The target is a DUF3553 domain-containing protein from Terriglobia.

Target sequence: MATKQPYAPGAQVEHGKFGLGSVVTCTDEYIVIKFDDHGEKKFISSMALASLKKSDRTPPVEKRATRARKKVAAPPPAAPPTPASQT

Starting nanobody, numbered sequentially along the chain: QVQLVESGGGLVQAGGSLRLSCAASGRGSSIIIVGWFRQAPGKERDIVAAIDLDTGGTYYADSVKGRFTISRDNAKNTVYLQMNSLKPEDTAVYYCNAQYIDGDGGYLGTSWGQGTQVTVSS

In silico complex, binder last:
Amino acid sequence: MATKQPYAPGAQVEHGKFGLGSVVTCTDEYIVIKFDDHGEKKFISSMALASLKKSDRTPPVEKRATRARKKVAAPPPAAPPTPASQT
Amino acid sequence: QVQLVESGGGLVQAGGSLRLSCAASGRGSSIIIVGWFRQAPGKERDIVAAIDLDTGGTYYADSVKGRFTISRDNAKNTVYLQMNSLKPEDTAVYYCNAQYIDGDGGYLGTSWGQGTQVTVSS
Repeated sequence: MATKQPYAPGAQVEHGKFGLGSVVTCTDEYIVIKFDDHGEKKFISSMALASLKKSDRTPPVEKRATRARKKVAAPPPAAPPTPASQT
Repeated sequence: QVQLVESGGGLVQAGGSLRLSCAASGRGSSIIIVGWFRQAPGKERDIVAAIDLDTGGTYYADSVKGRFTISRDNAKNTVYLQMNSLKPEDTAVYYCNAQYIDGDGGYLGTSWGQGTQVTVSS
């Protein structure tokens, strides 16, 4: 898929249900947004366009991007990161 | 789980109209957005239109703007696609998709309908 997204990583958005968030990744198929109050959500990119609006807010200062470790492909959202050291 | 059933497809002459319906069941109150996609033979499945069920915000692909209208009836958990001024290139299987909040809060679930054929004859 070509990369034609209306939002770049770092873009600030507002969702009617989830409030303000920061775009983490946007591909042709999916957009991942970290919402201030609801964590990360993954939407189908094209459909999300109906729900998202650009926000003028200053992006929140982010401190842990260098460590972006992930999910251990493990259990559902209550399962945080790796068993290694903690956040 | 959310289940989706499309209806309203069929054969229509170019210039004609059809209205597709996407009826949702299961976790209807948790659905946040519904979209229509279409797939013609040999092509990828592409977005047609989407609607946010809370705000009513909409999105339309450029190829259908001005001709198609997506709408909702939240009381019936149903989303409609009114297709006017149909062209042969609108021929495709049309699928509805819903993204919804999983009950445990962390995930957005997604469901696809089975598809309904729309054929526009010239």

All structures and outcomes here are computed predictions, and none has been tested in the lab.

## Mutant 1: position 33

Introduced into the starting design, I to S at position 33 produces no net change in predicted binding. The binder's I33, in CDR1, rests against the target's M47, while the smaller, polar serine only grazes it. That contact can apparently loosen at little cost. The starting design remains the incumbent, the best design so far.

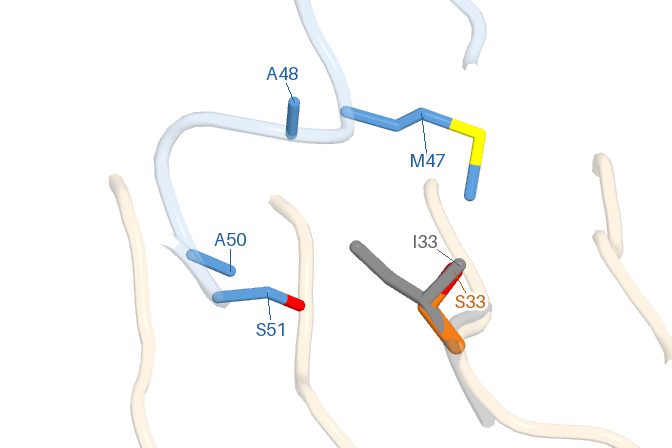
I to S at position 33 near the target's M47, A50 and S51, with the old side chain in gray, the new one in orange and target residues in blue. Only one of the repeated predictions is pictured each time, with dashes for its possible hydrogen bonds; the discussion ignores those that don't recur across predictions.

## Mutant 2: position 101

The variant with I to L at position 101 is predicted to keep its affinity. Both side chains lie against the target's K17 and F18 from CDR3. They are equally large and similarly hydrophobic, so this patch seems indifferent to where the chain branches. The edit is not kept.

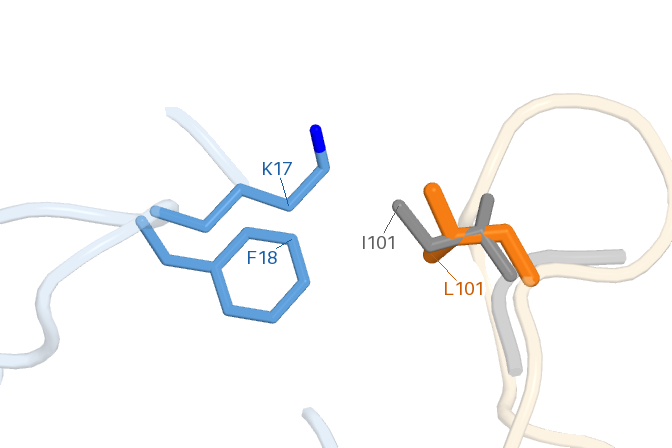
I to L at position 101, beside the target's K17 and F18.

## Mutant 3: position 102

With D to V at position 102, modelled binding outperforms the incumbent's. Neither residue makes steady contact with the target, so the contacts don't explain the gain. Trading a negative charge for a branched hydrophobic side chain may change how CDR3 settles. This mutant becomes the incumbent.

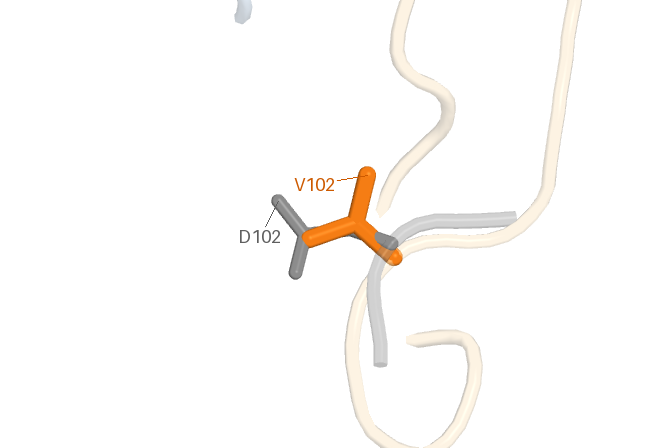
D to V at position 102, with the old binder laid onto the new pose and no target residue close enough to draw.

## Mutant 4: position 53

Relative to the incumbent, L to A at position 53 is predicted to bind better. This CDR2 position has no lasting target contact before or after, but other contacts change. The binder's D54 gains a salt bridge with the target's K17, and the binder's I32 reaches the target's F43, while the binder's T55 leaves the target's G16. Removing bulk may let the nearby loops sit more favorably. A53 is carried forward.

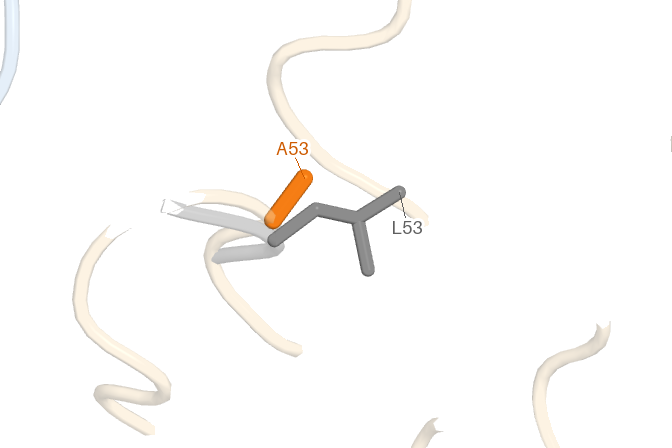
L to A at position 53, with no target residue close enough to draw.

## Mutant 5: positions 33, 54, 101 and 109

The binder bearing I to V at position 33, D to N at position 54, I to L at position 101 and G to L at position 109 is expected to engage the target more tightly than the incumbent does.

The binder's V33 stays against the target's M47. Its uncharged N54 gives up the salt bridge and only brushes the target's K17, and its L101 keeps the target's F18 but lets go of K17. Position 109, in CDR3, has no steady target contact either way, and the binder's I32 loses the target's F43. These losses don't account for the improvement, and no single edit can take the credit. All four are carried forward.

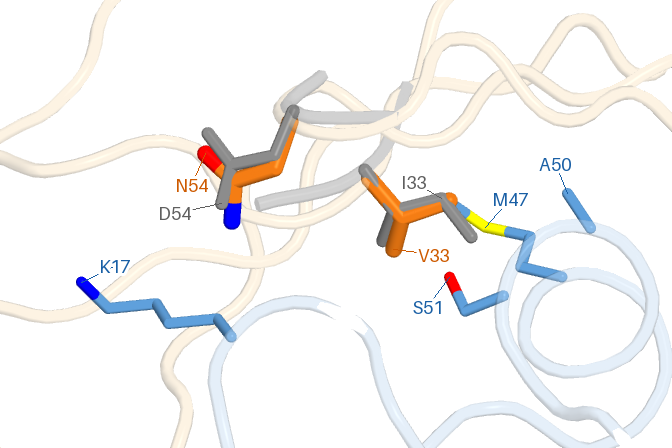
I to V at position 33 and D to N at position 54 near the target's K17, M47, A50 and S51, with the old binder laid onto the new pose.

## Mutant 6: position 50

Introduced into the incumbent, A to V at position 50 produces a loss in predicted binding. The binder's alanine, in CDR2, sits against the target's M47. Valine keeps that contact and also reaches the target's own A50, but the pose shifts. The likely reading is that space is tight here, and the extra methyl groups push the partners out of their better arrangement. Alanine stays.

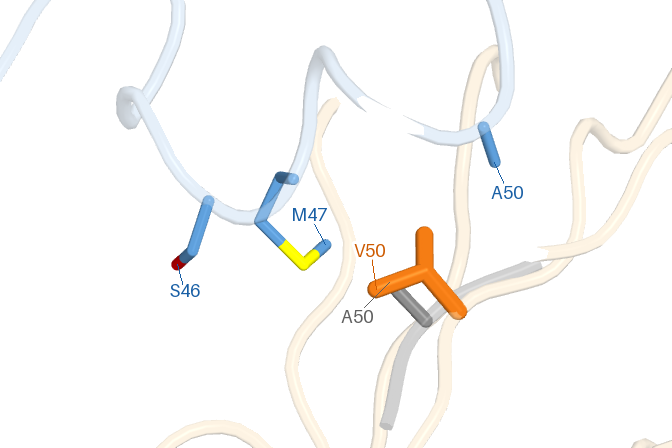
A to V at binder position 50, beside the target's S46, M47 and A50.

## Mutant 7: position 108

The variant with L to Y at position 108 suffers a large loss of predicted affinity. The binder's L108, in CDR3, lies against the target's K41 and F43. Tyrosine instead leans on the target's K42 and hydrogen-bonds to the backbone of K42 and F43. Meanwhile, the binder's Q99 loses its own bond to that K42 backbone, and the binder's I32 loses the target's K17. The new bonds seem a poor trade for the leucine's hydrophobic fit and the contacts displaced. The edit is dropped.

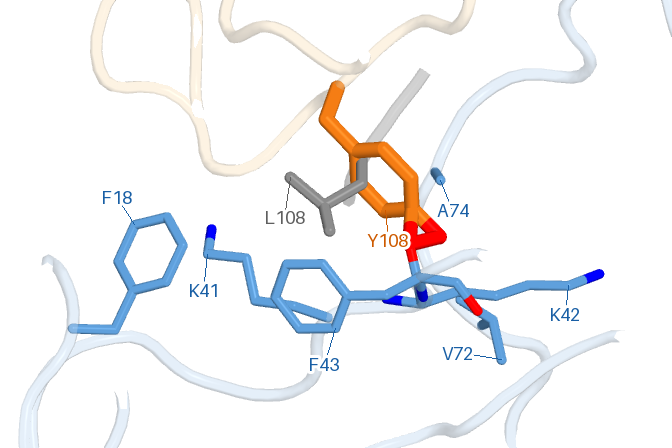
L to Y at position 108, near the target's F18, K41, K42 and F43.

## Mutant 8: position 107

With Y to I at position 107, computed binding parallels the incumbent's. The binder's tyrosine, in CDR3, rests on the target's K71, whereas isoleucine makes only glancing contact with the target's K41. The ring's contact with K71 appears to contribute little. The incumbent is unchanged.

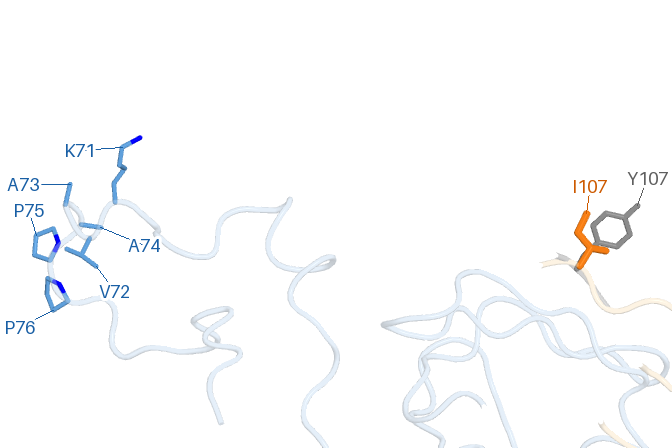
Y to I at position 107, alongside the target's K71 to P76.

## Mutant 9: positions 50, 54, 101 and 107

Relative to the incumbent, the mutant with A to F at position 50, N to S at position 54, L to F at position 101 and Y to G at position 107 is predicted to bind far worse. It finds no reliable placement, so its new contacts can't be read.

The replaced residues meet the target's M47, K17 (faintly), F18 and K71, respectively. Since even valine is unfavorable at binder position 50, phenylalanine there is a plausible culprit, though the edits are not separated. None is kept.

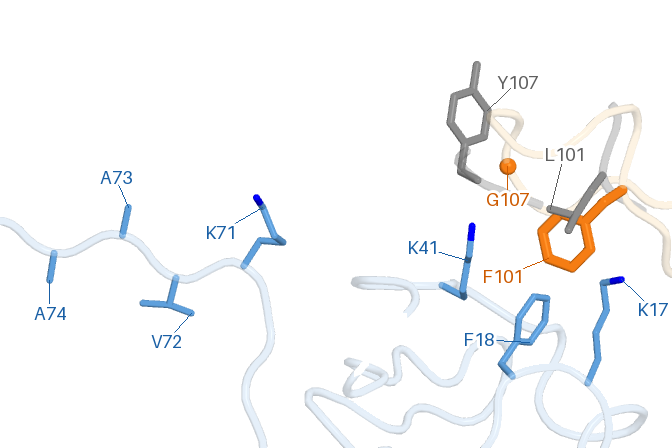
L to F at position 101 and Y to G at position 107, near the target's K17, F18, K41 and K71.

## Mutant 10: positions 32, 52, 57 and 108

The binder bearing I to L at position 32, D to P at position 52, G to N at position 57 and L to N at position 108 is expected to engage the target far less tightly than the incumbent does. Its position on the target becomes uncertain.

In the incumbent, I32 touches the target's K17 and F18, D52 hydrogen-bonds to the target's S51, G57 skims the target's A50, and L108 covers the target's K41 and F43. Proline cannot supply the aspartate's side-chain bond, and asparagine puts a polar group at a hydrophobic contact. Either could hurt, but blame can't be assigned. The whole set is discarded.

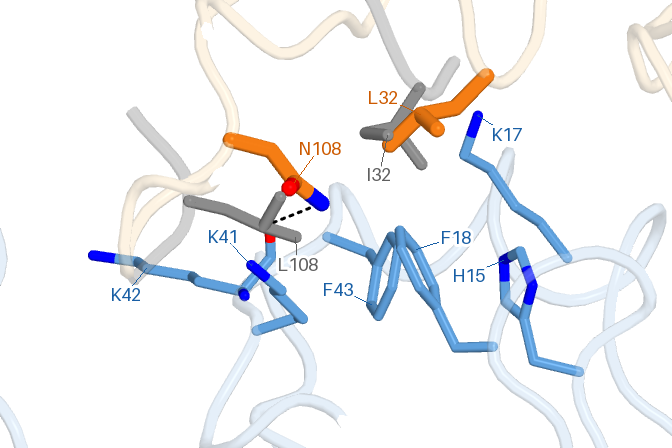
I to L at position 32 and L to N at position 108, near the target's K17, F18, K41 and F43.

## Mutant 11: position 57

Introduced alone into the incumbent, G to N at position 57 produces no net change in modelled binding. Like glycine, asparagine only skims the target's A50, which suggests spare room at this edge of CDR2. The edit is therefore unlikely to explain the previous mutant's loss by itself. The incumbent keeps its glycine.

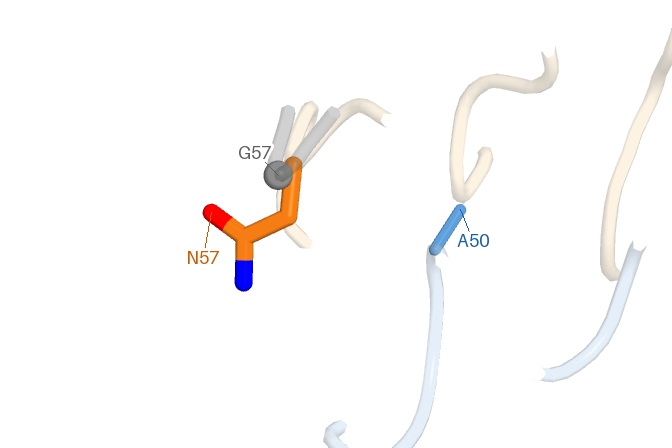
G to N at position 57, near the target's A50.

## Mutant 12: positions 52, 57, 99 and 105

The variant with D to W at position 52, G to S at position 57, Q to R at position 99 and G to N at position 105 is predicted to lose a great deal of affinity. No dependable complex emerges.

Besides the binder's D52 and its bond to the target's S51, this set disturbs CDR3's hold on a target strand. The binder's Q99 hydrogen-bonds to the backbone of the target's K42 and I44 and nestles against F43 and I44, while the backbone of the binder's G105 bonds to the target's K41. Bulky tryptophan or long, charged arginine could spoil these close polar contacts, though neither is isolated. The incumbent stands.

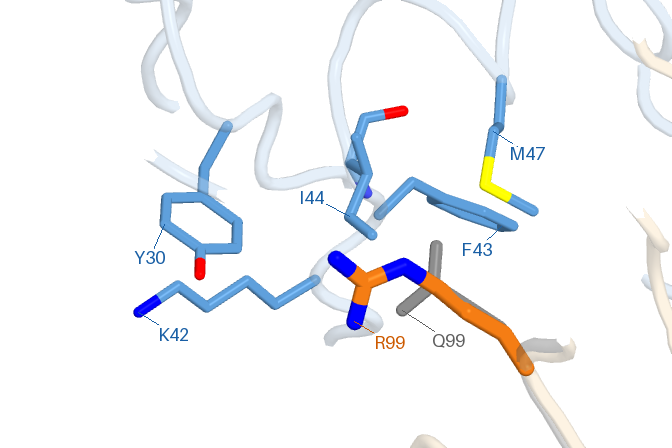
Q to R at position 99 near the target's K42, F43 and I44, with the variant laid onto the earlier design's pose.

## Mutant 13: position 54

With N to D at position 54, predicted binding matches the incumbent's. Asparagine brushes the target's K17, but restoring aspartate does not restore the earlier salt bridge, and it makes no steady target contact. A nearby opposite charge is no guarantee of an ion pair. N54 stays.

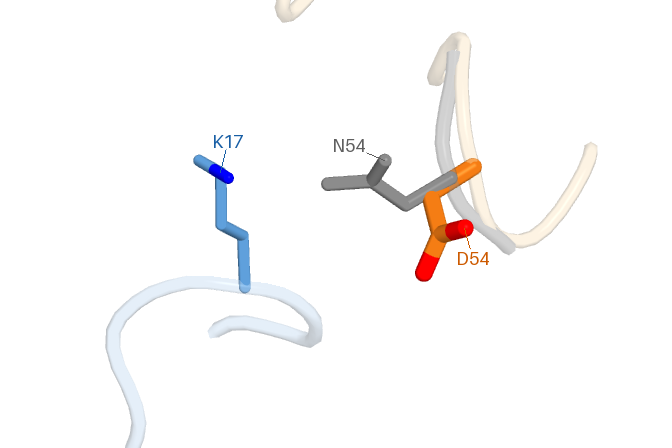
N to D at position 54, near the target's K17.

## Mutant 14: position 54

Relative to the incumbent, N to Q at position 54 is predicted to bind about the same. Glutamine, one carbon longer, turns a faint touch on the target's K17 into fuller contact without apparent benefit. With N, D and Q performing alike, this position seems tolerant of polar side chains. The edit is not adopted.

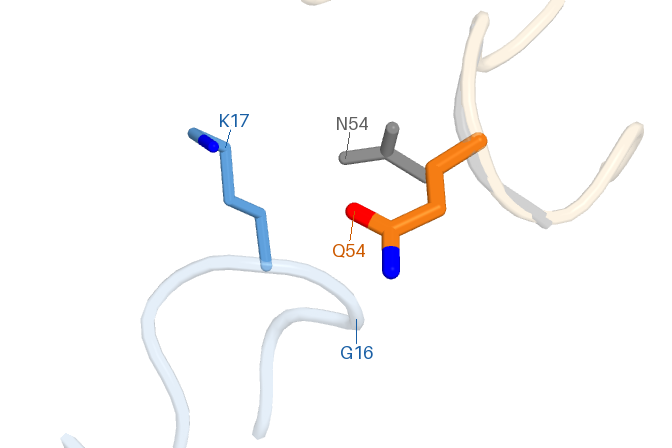
N to Q at position 54, near the target's G16 and K17.

## Mutant 15: position 52

The binder bearing D to V at position 52 is expected to engage the target far less tightly than the incumbent does. The binder's aspartate, in CDR2, sits against the target's S51 and hydrogen-bonds to it. Valine's side chain cannot make that bond, and the binder no longer settles into a credible pose.

This single edit suggests that D52 is an anchor, perhaps also helping to shape its loop. That fits the large losses in the mutants carrying proline or tryptophan here. D52 is retained.

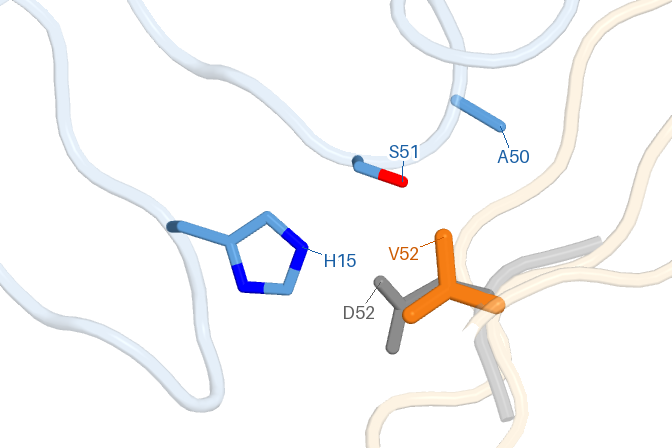
D to V at position 52, near the target's H15, A50 and S51.

## Mutant 16: position 107

Introduced into the incumbent, Y to L at position 107 leaves predicted binding essentially unchanged. As with isoleucine, the contact with the target's K71 gives way to a light touch on its K41. Both results suggest that an aromatic ring is optional here. The incumbent keeps Y107.

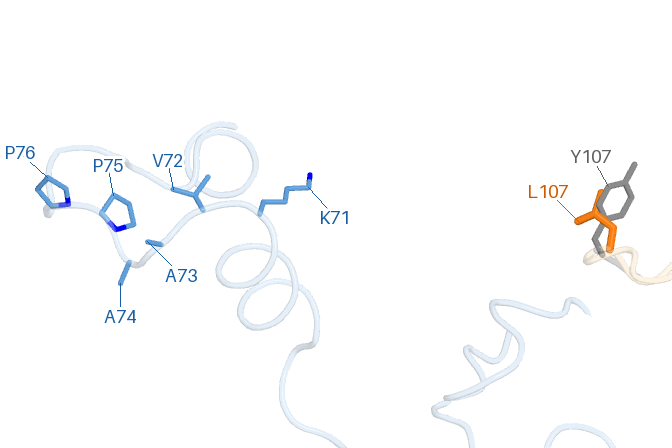
Y to L at position 107, alongside the target's K71 to P76.

## Mutant 17: position 106

The variant with G to N at position 106 keeps its modelled affinity. The binder's backbone at this CDR3 position hydrogen-bonds to the target's K41 in both versions. Asparagine adds a side-chain bond to that lysine, and the pose shifts. The rearrangement may offset the new bond, or the bond may be worth little against competing water. Glycine stays.

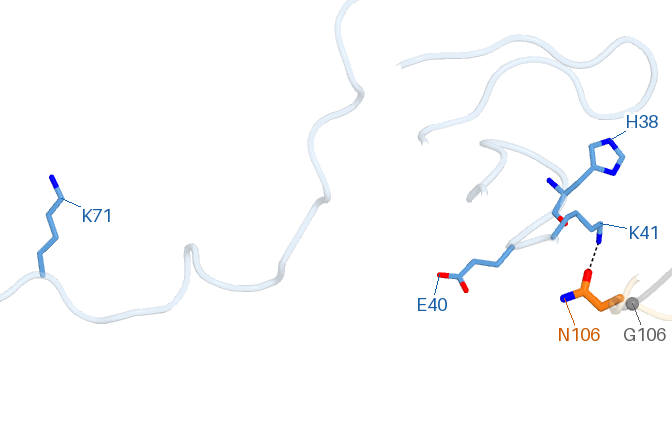
G to N at position 106, near the target's H38, E40 and K41.

## Mutant 18: position 97

With N to R at position 97, computed binding is on a par with the incumbent's. The binder's asparagine, at the base of CDR3, touches the target's M47, and arginine extends the contact to the target's I44. Its long hydrocarbon stem can lie along hydrophobic residues, but placing a charge beside them may cancel any benefit. The edit is not carried forward.

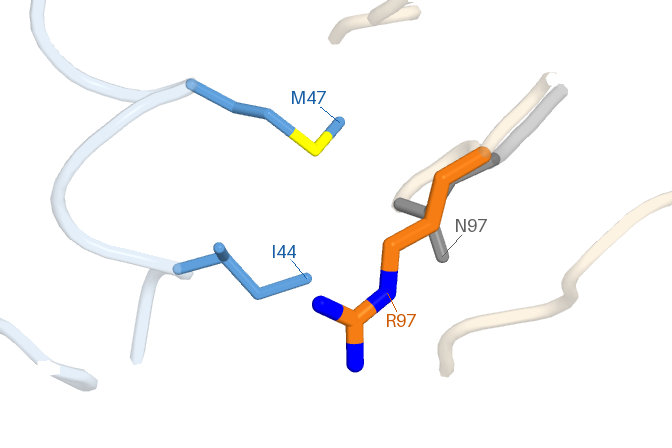
N to R at position 97, beside the target's I44 and M47.

## Mutant 19: position 35

Relative to the incumbent, G to P at position 35 is predicted to bind far worse. The binder's glycine, at the end of CDR1, only just reaches the target's M47, yet with proline no convincing pose remains. So slight a contact hardly explains the loss. More likely, proline's rigid ring and missing backbone NH distort the binder's strand or crowd M47. Glycine is retained.

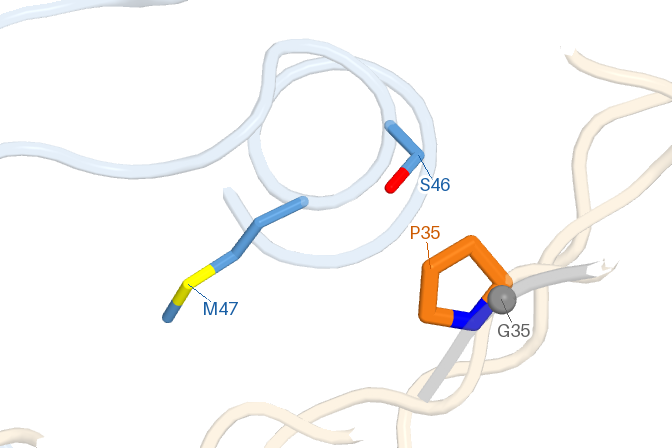
G to P at position 35, near the target's S46 and M47.

## The resulting design

The best design overall is mutant 5, which is predicted to bind far better than the starting nanobody and has a confidently modelled interface. It differs from the start at V33, A53, N54, L101, V102 and L109.

Final sequence: QVQLVESGGGLVQAGGSLRLSCAASGRGSSIIVVGWFRQAPGKERDIVAAIDANTGGTYYADSVKGRFTISRDNAKNTVYLQMNSLKPEDTAVYYCNAQYLVGDGGYLLTSWGQGTQVTVSS

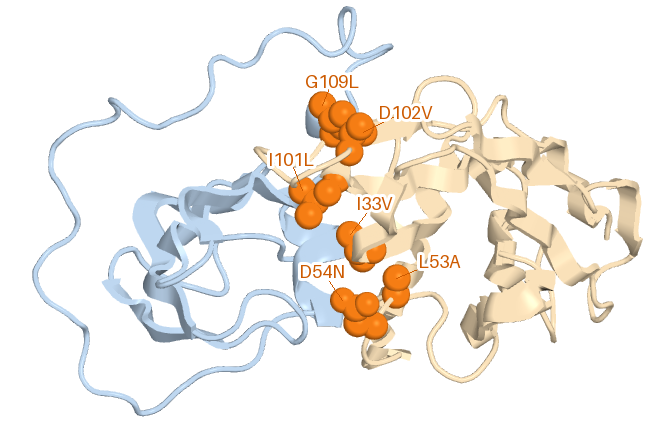
The whole final complex, with the target in pale blue, the binder in pale orange and the side chains that differ from the start as orange spheres.

## What this target wants

The predictions favor a close, largely hydrophobic cradle for the target's M47, formed by the binder's V33, F37, A50 and N97, with small residues kept at positions 35 and 50. Next to it, the binder's I47 meets the target's S46, and its Y59 meets the target's L49 and A50, though neither is varied here. The binder's D52, hydrogen-bonded to the target's S51, is the polar residue with the clearest case for being left alone.

Along the target's K41 to I44 strand, the favored arrangement is leucine at binder position 108 against K41 and F43, with hydrogen bonds from the binder's Q99 and the backbone of its G105 and G106. Q99 and G105 are never changed alone, so their importance is inferred. The target's K17 and F18 are met by aliphatic side chains at binder positions 32 and 101.

Binder positions 33, 54, 57, 97, 106 and 107 each tolerate some change without predicted gain. The single edits that improve predicted binding, to A53 and V102, lie outside steady contact with the target, so loop residues beside the interface deserve attention. The predictions argue against extra bulk at binder position 50, tyrosine at 108, proline at 35 and giving up the aspartate at 52.